A Nanobody on a Leucine Loop: Mutations at the Interface with a Fucosidase Domain

Leu53 is the most distinctive residue of this site. It is a bulky, greasy side chain on a target loop, following two glycines, Gly51 and Gly52, which have no side chains to shield it. Beside it stand Tyr54, which offers an aromatic face, and the acidic pair Glu55 and Asp56. Next to the loop lies a nonpolar patch on neighboring strands, formed by Phe24, Val26 and Leu31. A binder here must cover grease and also answer negative charge.

The target is an alpha-L-fucosidase C-terminal domain-containing protein from the PVC group of bacteria. The binder is a nanobody, a single antibody domain that reaches its target mainly through three loops, CDR1, CDR2 and CDR3. Both chains are numbered sequentially, so the nanobody numbers do not follow an antibody scheme. Every structure and every effect on binding described here is computed by a model, not measured at the bench.

Target sequence: MGGRPIRSLVNENLAPYCQEDIRFTVKEGNLYAFVLARPTKDIVIKTLATGGLYEDEIARVSMLGSDERIEWNRSAAGLAIKLPQTLPGQRVVGFEIPAQ

Starting nanobody sequence: QVQLQESGGGLVQPGGSLRLSCAASGDVSNIRAMGWYRQSPGKQRELVATIRSRRPITHVYSVKGRFTISRENAKNAWYLQMNSLKPEDTGVYYCHALSRDFETSWGQGTQVTVSS

Predicted starting complex, target first:
């Protein structure tokens, strides 16, 4: 279960997540990024900035549960993902970033 | 599951030197990259230098030639040697690690003040 986020479900009144709250998992070499609140604007994943600690190139980004083509750009500010037109699911939105 | 502790900050005159240390404990074999960041008053935290297992050491342009990042594997420690310090180098310096399972860790920070 390496890389799975740990969430507290003990208190239903915990402070809500916002779309800047990103959790990662790694499965079979693919990176998954989970936006912990339903996004209302473009998403910026700071961990995936160019020139930061994540050194691998990013060639593709897709949204889990959707065929929508994802527009994205990577810069020193982070991996920017243009707000998708149709968000699957209720709250958490996941992105798959395949290994190079 | 990696804990980071910075040390070595302090007050130093312009032109002086400091060496910051970052000691790592816990699942240290899982670290894939380490960096030093700083936060000046009123500014956002910025990358200063990185060490990554597969890439050359990277420095922010403003500190190029003055700061050197290094690693001592036997002690699970990383260092930031800061030479020719300037008042604009004042800030809190943080050690930051990225693990192979994509967990991230930050230290608590160490204050560096460059002032006469």

In the starting model, the binder's Phe102, in CDR3, covers the target's Phe24, Val26, Leu31, Thr47 and Tyr54. Ala33, His96 and Leu98 gather around Leu53, and Leu98 also touches Tyr54. Arg52, in CDR2, contacts Leu53 and Glu55 and hydrogen-bonds to the backbone of Gly52, while Arg32, in CDR1, forms a salt bridge with Asp56. Each round below mutates the parent sequence, meaning the best design so far.

1. The first mutation is H96Y, in CDR3. In the parent sequence, His96 rests against the target's Leu53. The change brings a predicted loss, so the parent sequence stays as it is. With Tyr96 the model no longer settles on a reliable placement of the binder, so there are no new contacts to read. The larger tyrosine ring may simply fit poorly beside Leu53.

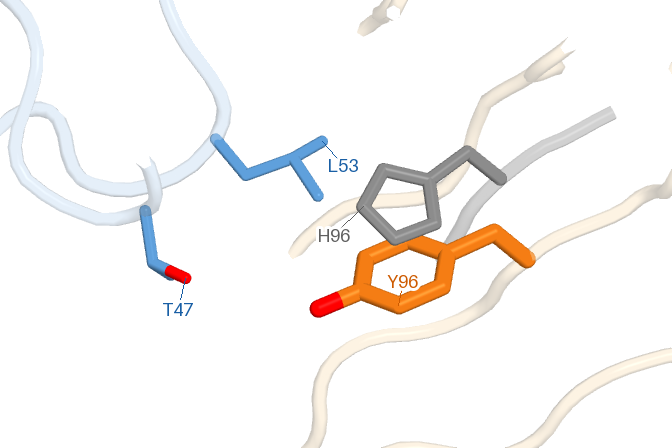
H96Y in close-up, with the old side chain in gray, the new one in orange, and the target's Thr47 and Leu53 in blue. The close-ups each come from a single predicted structure, whose polar contacts are dashed; the discussion ignores those that don't recur across predictions.

2. Round 2 turns to CDR1 with R32W. Arg32 holds a salt bridge to the target's Asp56. The mutation is expected to hurt binding, and it is not carried forward. The model gives no trustworthy pose for Trp32. A plausible reason is charge: tryptophan is neutral and cannot replace arginine's salt bridge to an acidic residue.

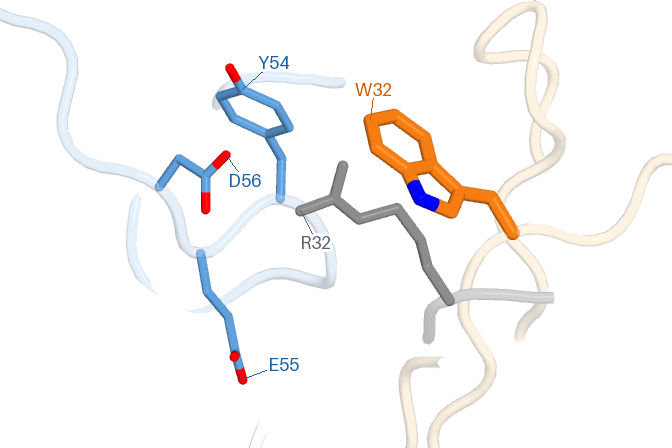
R32W in close-up, with the target's Tyr54, Glu55 and Asp56.

3. Two mutations arrive together, T50V + F102Y. Thr50, in CDR2, makes only marginal contact with the target's Leu53, while Phe102, in CDR3, covers Phe24, Val26, Leu31, Thr47 and Tyr54. The pair yields a large predicted gain and becomes the new parent sequence. Val50 now lies against Gly52 and Leu53, and Tyr102 keeps Val26, Leu31 and Tyr54 but gives up Phe24 and Thr47. The binder also shifts on the target. Its framework residue Tyr37 contacts Lys46 and hydrogen-bonds to that residue's backbone, and Arg45 reaches Lys46 too, whereas Arg32 loses its salt bridge to Asp56 and Leu98 leaves Tyr54. Nonpolar valine plausibly suits Leu53 better than threonine does, but this round cannot divide the gain between the two mutations.

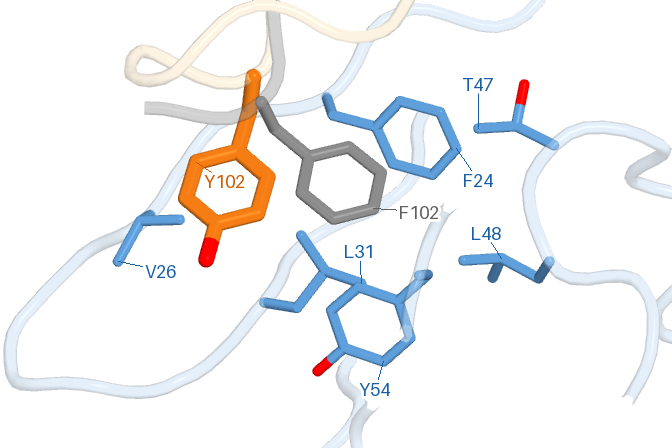
F102Y in close-up, with the target's Phe24, Val26, Leu31, Thr47, Leu48 and Tyr54.

4. L98M tests another CDR3 position. In the new parent sequence, Leu98 sits against the target's Leu53. The result is a large predicted loss, and Leu98 is kept. The model cannot place the Met98 variant with confidence. Both side chains are nonpolar, so polarity is not the issue; methionine's greater flexibility may make it a less settled partner for Leu53.

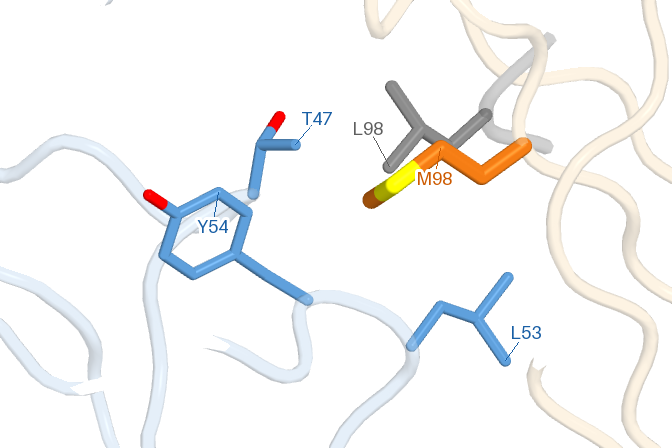
L98M in close-up, with the target's Thr47, Leu53 and Tyr54.

5. E103A changes the CDR3 residue next to Tyr102. Glu103 has no steady contact with the target. The model predicts a gain, and Ala103 joins the parent sequence. Ala103 makes no steady contact either, so the contacts do not explain the improvement.

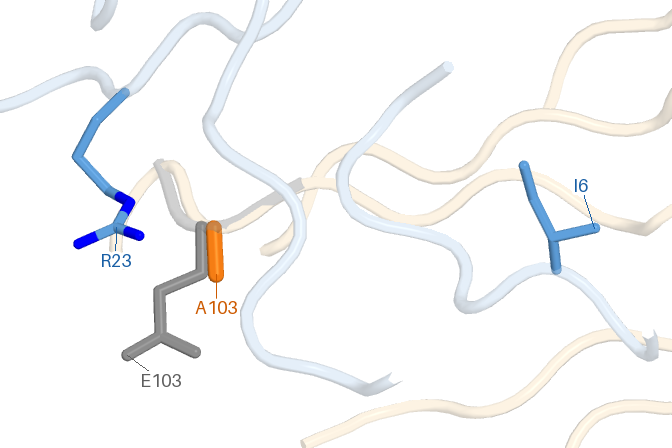
E103A in close-up, with the target's Ile6 and Arg23.

6. L98M is tried again, now in the parent sequence that carries Ala103. Leu98 still rests on the target's Leu53. Once more the mutation is expected to hurt badly, and it is set aside. No dependable pose emerges for Met98 here either. The new background does not rescue methionine, which fits the idea that this spot prefers leucine's more compact shape.

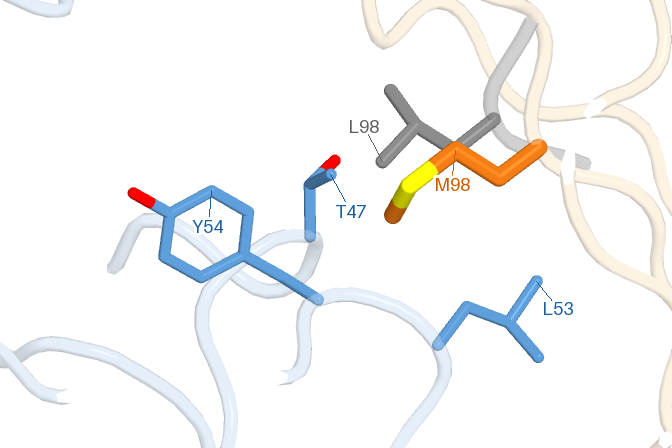
L98M in the Ala103 background, with the target's Thr47, Leu53 and Tyr54.

7. R52T shortens a CDR2 side chain. Arg52 hydrogen-bonds to the backbone of the target's Gly52 and lies along Glu55. The outcome is a predicted loss, and Arg52 remains. Thr52 still touches Glu55 and hydrogen-bonds to it, and the binder's Arg54 moves in to contact Glu55 and form a salt bridge with Asp56. The bond to Gly52, however, is gone. Threonine is short and uncharged, so it probably cannot serve both the loop backbone and the acidic side chain as arginine does.

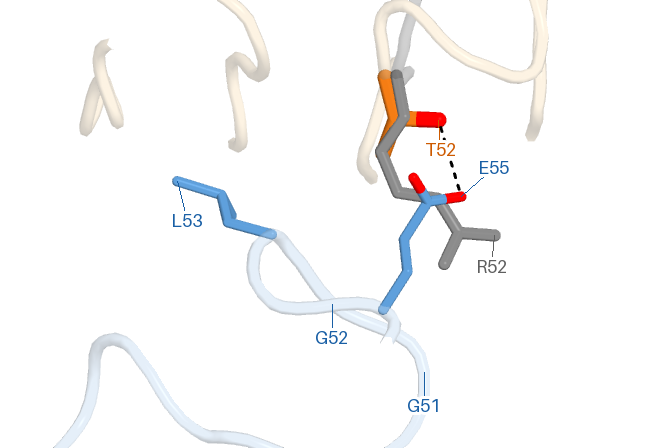
R52T in close-up, with the target's Gly51, Gly52, Leu53 and Glu55.

8. T104I is another CDR3 change. Thr104 touches the target's Phe24. The model foresees a large loss, and the parent sequence is unchanged. Ile104 leaves the binder without a confidently modeled position. Isoleucine is greasier, which might seem welcome beside Phe24, but it is also bulkier, and the extra size may not be tolerated.

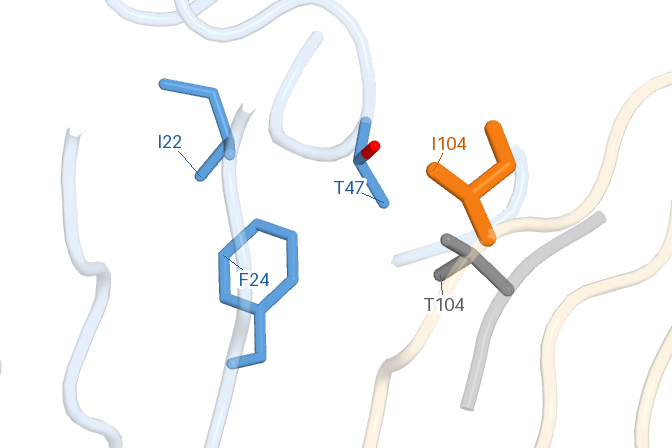
T104I in close-up, with the target's Ile22, Phe24 and Thr47.

9. R32N returns to CDR1. Since the binder shifted in round 3, Arg32 has had no steady contact with the target. The prediction is essentially level with the parent sequence, so the mutation is not adopted. Asn32 makes no steady contact either. With no salt bridge left to lose, giving up the charge here probably costs little.

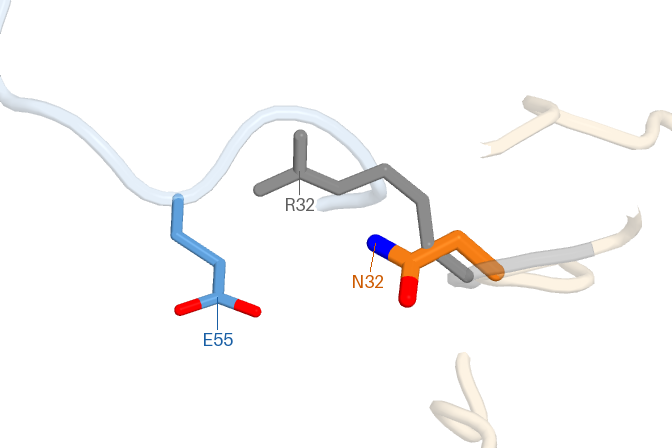
R32N in close-up, with the target's Glu55.

10. G35D places an acidic side chain in CDR1. Gly35 lies close to the target's Leu53 but makes only slight contact with it. A large predicted loss follows, and glycine stays. The model finds no convincing pose for Asp35. A charged group, larger than glycine's lone hydrogen, is likely a poor neighbor for a greasy leucine.

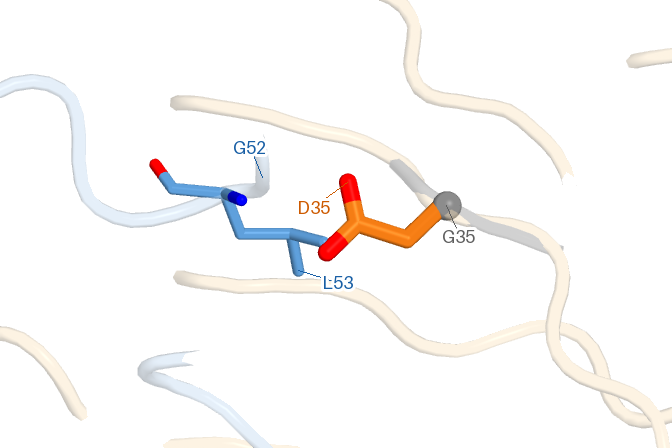
G35D in close-up, the variant laid onto the earlier design's pose, with the target's Gly52 and Leu53.

11. A33P + S53A combines changes in CDR1 and CDR2. Ala33 sits on the target's Leu53, while Ser53 of the binder has no steady contact. Together they are expected to hurt, and neither is kept. The binder settles into a different pose, in which Pro33 touches Leu53 and Glu55 and the backbone of Ala53 hydrogen-bonds to Glu55. These added contacts do not make up for the change, perhaps because rigid proline disturbs CDR1, though the pair cannot be separated.

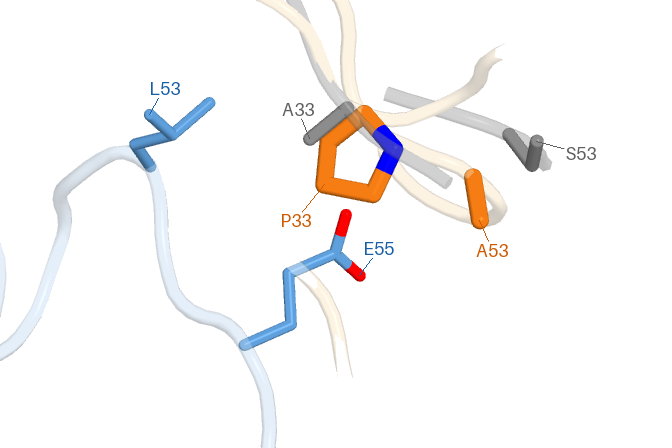
A33P + S53A in close-up, the old binder laid onto the new pose, with the target's Leu53 and Glu55.

12. R32Y + Y102T pairs CDR1 with CDR3. Arg32 has no steady contact, and Tyr102 covers the target's Val26, Leu31 and Tyr54. The model predicts a large loss, and the parent sequence holds. Neither new residue can be placed reliably. Small threonine offers no aromatic ring to cover the nonpolar patch, a likely cause, although R32Y may contribute.

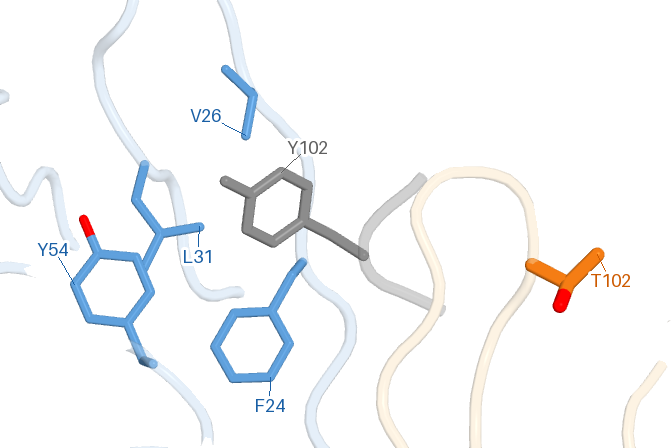
Y102T in close-up, the variant laid onto the earlier design's pose, with the target's Phe24, Val26, Leu31 and Tyr54.

13. Y102F removes a single hydroxyl group from the binder. Tyr102 lies on the target's Val26, Leu31 and Tyr54. The predicted loss is large, and tyrosine stays. Phe102 keeps all three of those contacts. Elsewhere the binder's Arg55 gains the target's Glu55, and its Glu46 lets go of Ala76. The listed contacts hardly account for so large a drop; the missing hydroxyl suggests that some polarity on the ring matters here.

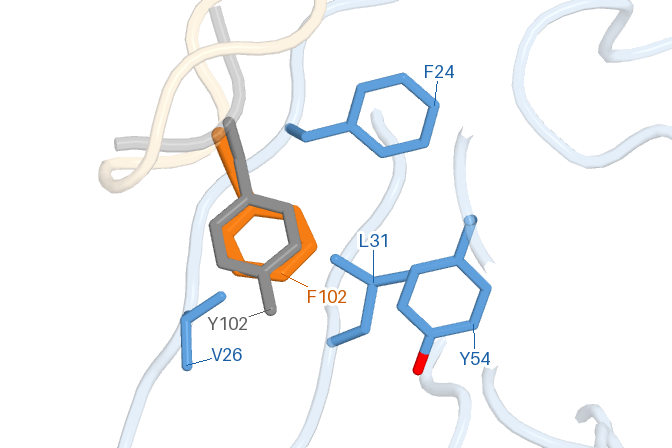
Y102F in close-up, with the target's Phe24, Val26, Leu31 and Tyr54.

14. S53L + L98F enlarges two side chains. Ser53, in CDR2, has no steady contact, and Leu98, in CDR3, rests on the target's Leu53. The prediction comes out about even with the parent sequence, which is retained. Leu53 of the binder still finds no steady partner, but Phe98 spreads over Thr47, Leu53 and Tyr54 of the target. Tyr102 gains Phe24 and gives up Tyr54, and Thr104 gains Thr47. The broad aromatic ring makes new contacts while others are lost, which may be why the balance is flat, though the two mutations could also offset each other.

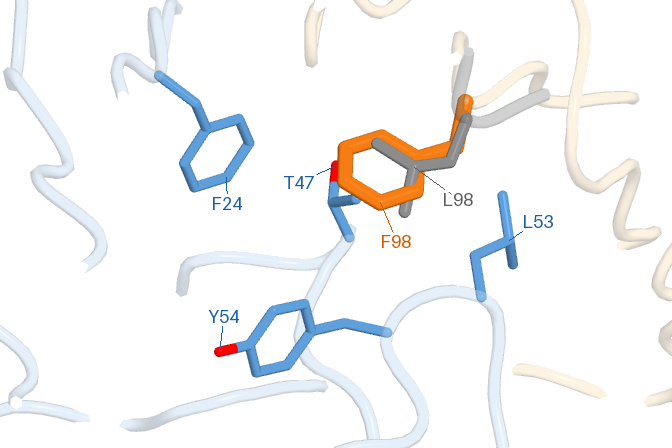
L98F in close-up, with the target's Phe24, Thr47, Leu53 and Tyr54.

15. G35W puts the largest side chain at the CDR1 glycine. Gly35 makes only faint contact with the target's Leu53. The mutation is expected to hurt severely, and it is dropped. The model offers no reliable pose for Trp35. Sheer size is the likely problem, since the two chains already run close together here.

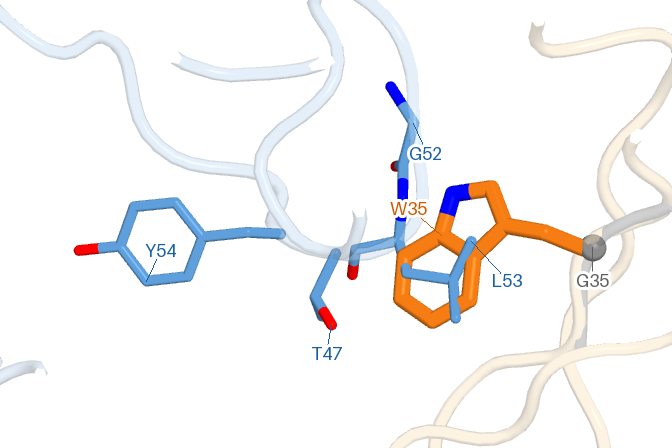
G35W in close-up, the variant laid onto the earlier design's pose, with the target's Thr47, Gly52, Leu53 and Tyr54.

16. I57T + Y102L again joins CDR2 and CDR3. Ile57 has no steady contact, and Tyr102 covers the target's Val26, Leu31 and Tyr54. Another large predicted loss results, and the parent sequence stands. Leu102 touches Phe24, Leu31 and Tyr54, but the binder shifts. Arg32 regains its salt bridge to Asp56 and touches Tyr54, as does Leu98, while Tyr37 loses Lys46 and Leu53. Leucine is greasy but not aromatic, which may be its weakness at 102, although I57T clouds the reading.

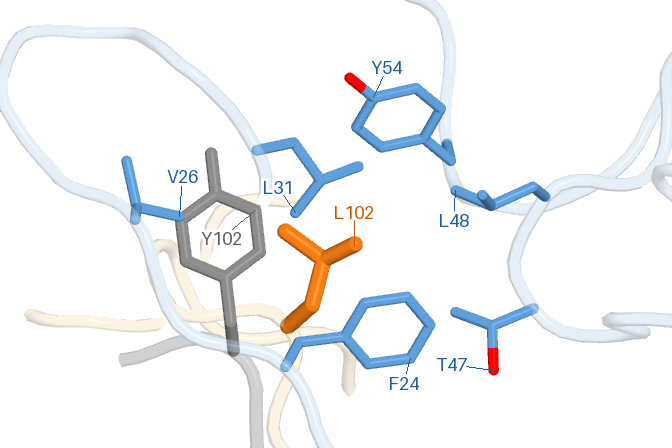
Y102L in close-up, with the target's Phe24, Val26, Leu31, Thr47, Leu48 and Tyr54.

17. Y102W exchanges one aromatic side chain for a larger one. Tyr102 lies on the target's Val26, Leu31 and Tyr54. This brings a predicted gain, and Trp102 enters the parent sequence. It keeps all three contacts and adds Phe24. Tryptophan's wide ring system, which also carries a polar NH group, probably covers the nonpolar patch more fully.

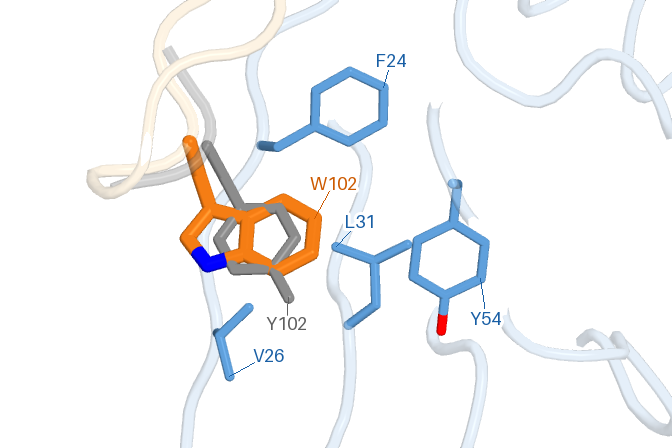
Y102W in close-up, with the target's Phe24, Val26, Leu31 and Tyr54.

The best design overall is therefore the one from round 17. It carries T50V, E103A and F102W relative to the start, and its predicted gain over the starting nanobody is large.

Final nanobody sequence: QVQLQESGGGLVQPGGSLRLSCAASGDVSNIRAMGWYRQSPGKQRELVAVIRSRRPITHVYSVKGRFTISRENAKNAWYLQMNSLKPEDTGVYYCHALSRDWATSWGQGTQVTVSS

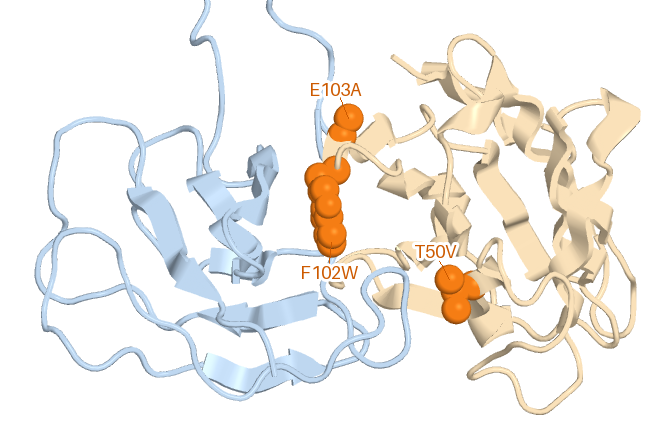
The whole final complex, with the target in pale blue, the binder in pale orange, and the side chains that differ from the start as orange spheres.

What does this target want from a binder? The predictions favor a broad aromatic side chain with some polar character at binder position 102, facing Phe24, Val26, Leu31 and Tyr54. Tryptophan does best and tyrosine next; phenylalanine falls well short of tyrosine, and leucine and threonine fare badly in paired tests. Around the target's Leu53, they favor compact residues: glycine at 35, leucine rather than methionine at 98, and histidine rather than tyrosine at 96. Alanine at 33 and valine at 50 also appear to suit it, but those positions were changed only in pairs. Phenylalanine at 98 looks tolerable, again only from a pair.

Position 52 calls for a long, positively charged side chain: in the final model, Arg52 hydrogen-bonds to the backbone of Gly52 and forms a salt bridge with Glu55. Threonine is the better choice at 104, beside Phe24. At 103, alanine is preferred to glutamate for reasons the contacts do not reveal. Position 32 depends on the pose, since its charge seems to matter only when it reaches Asp56. The framework helps as well, with Tyr37 and Arg45 on Lys46 and Leu47 on Ala49, though none of these was mutated. What the predictions advise against is bulk or charge at position 35, extra bulk at 104, and the loss of the polar aromatic ring at 102.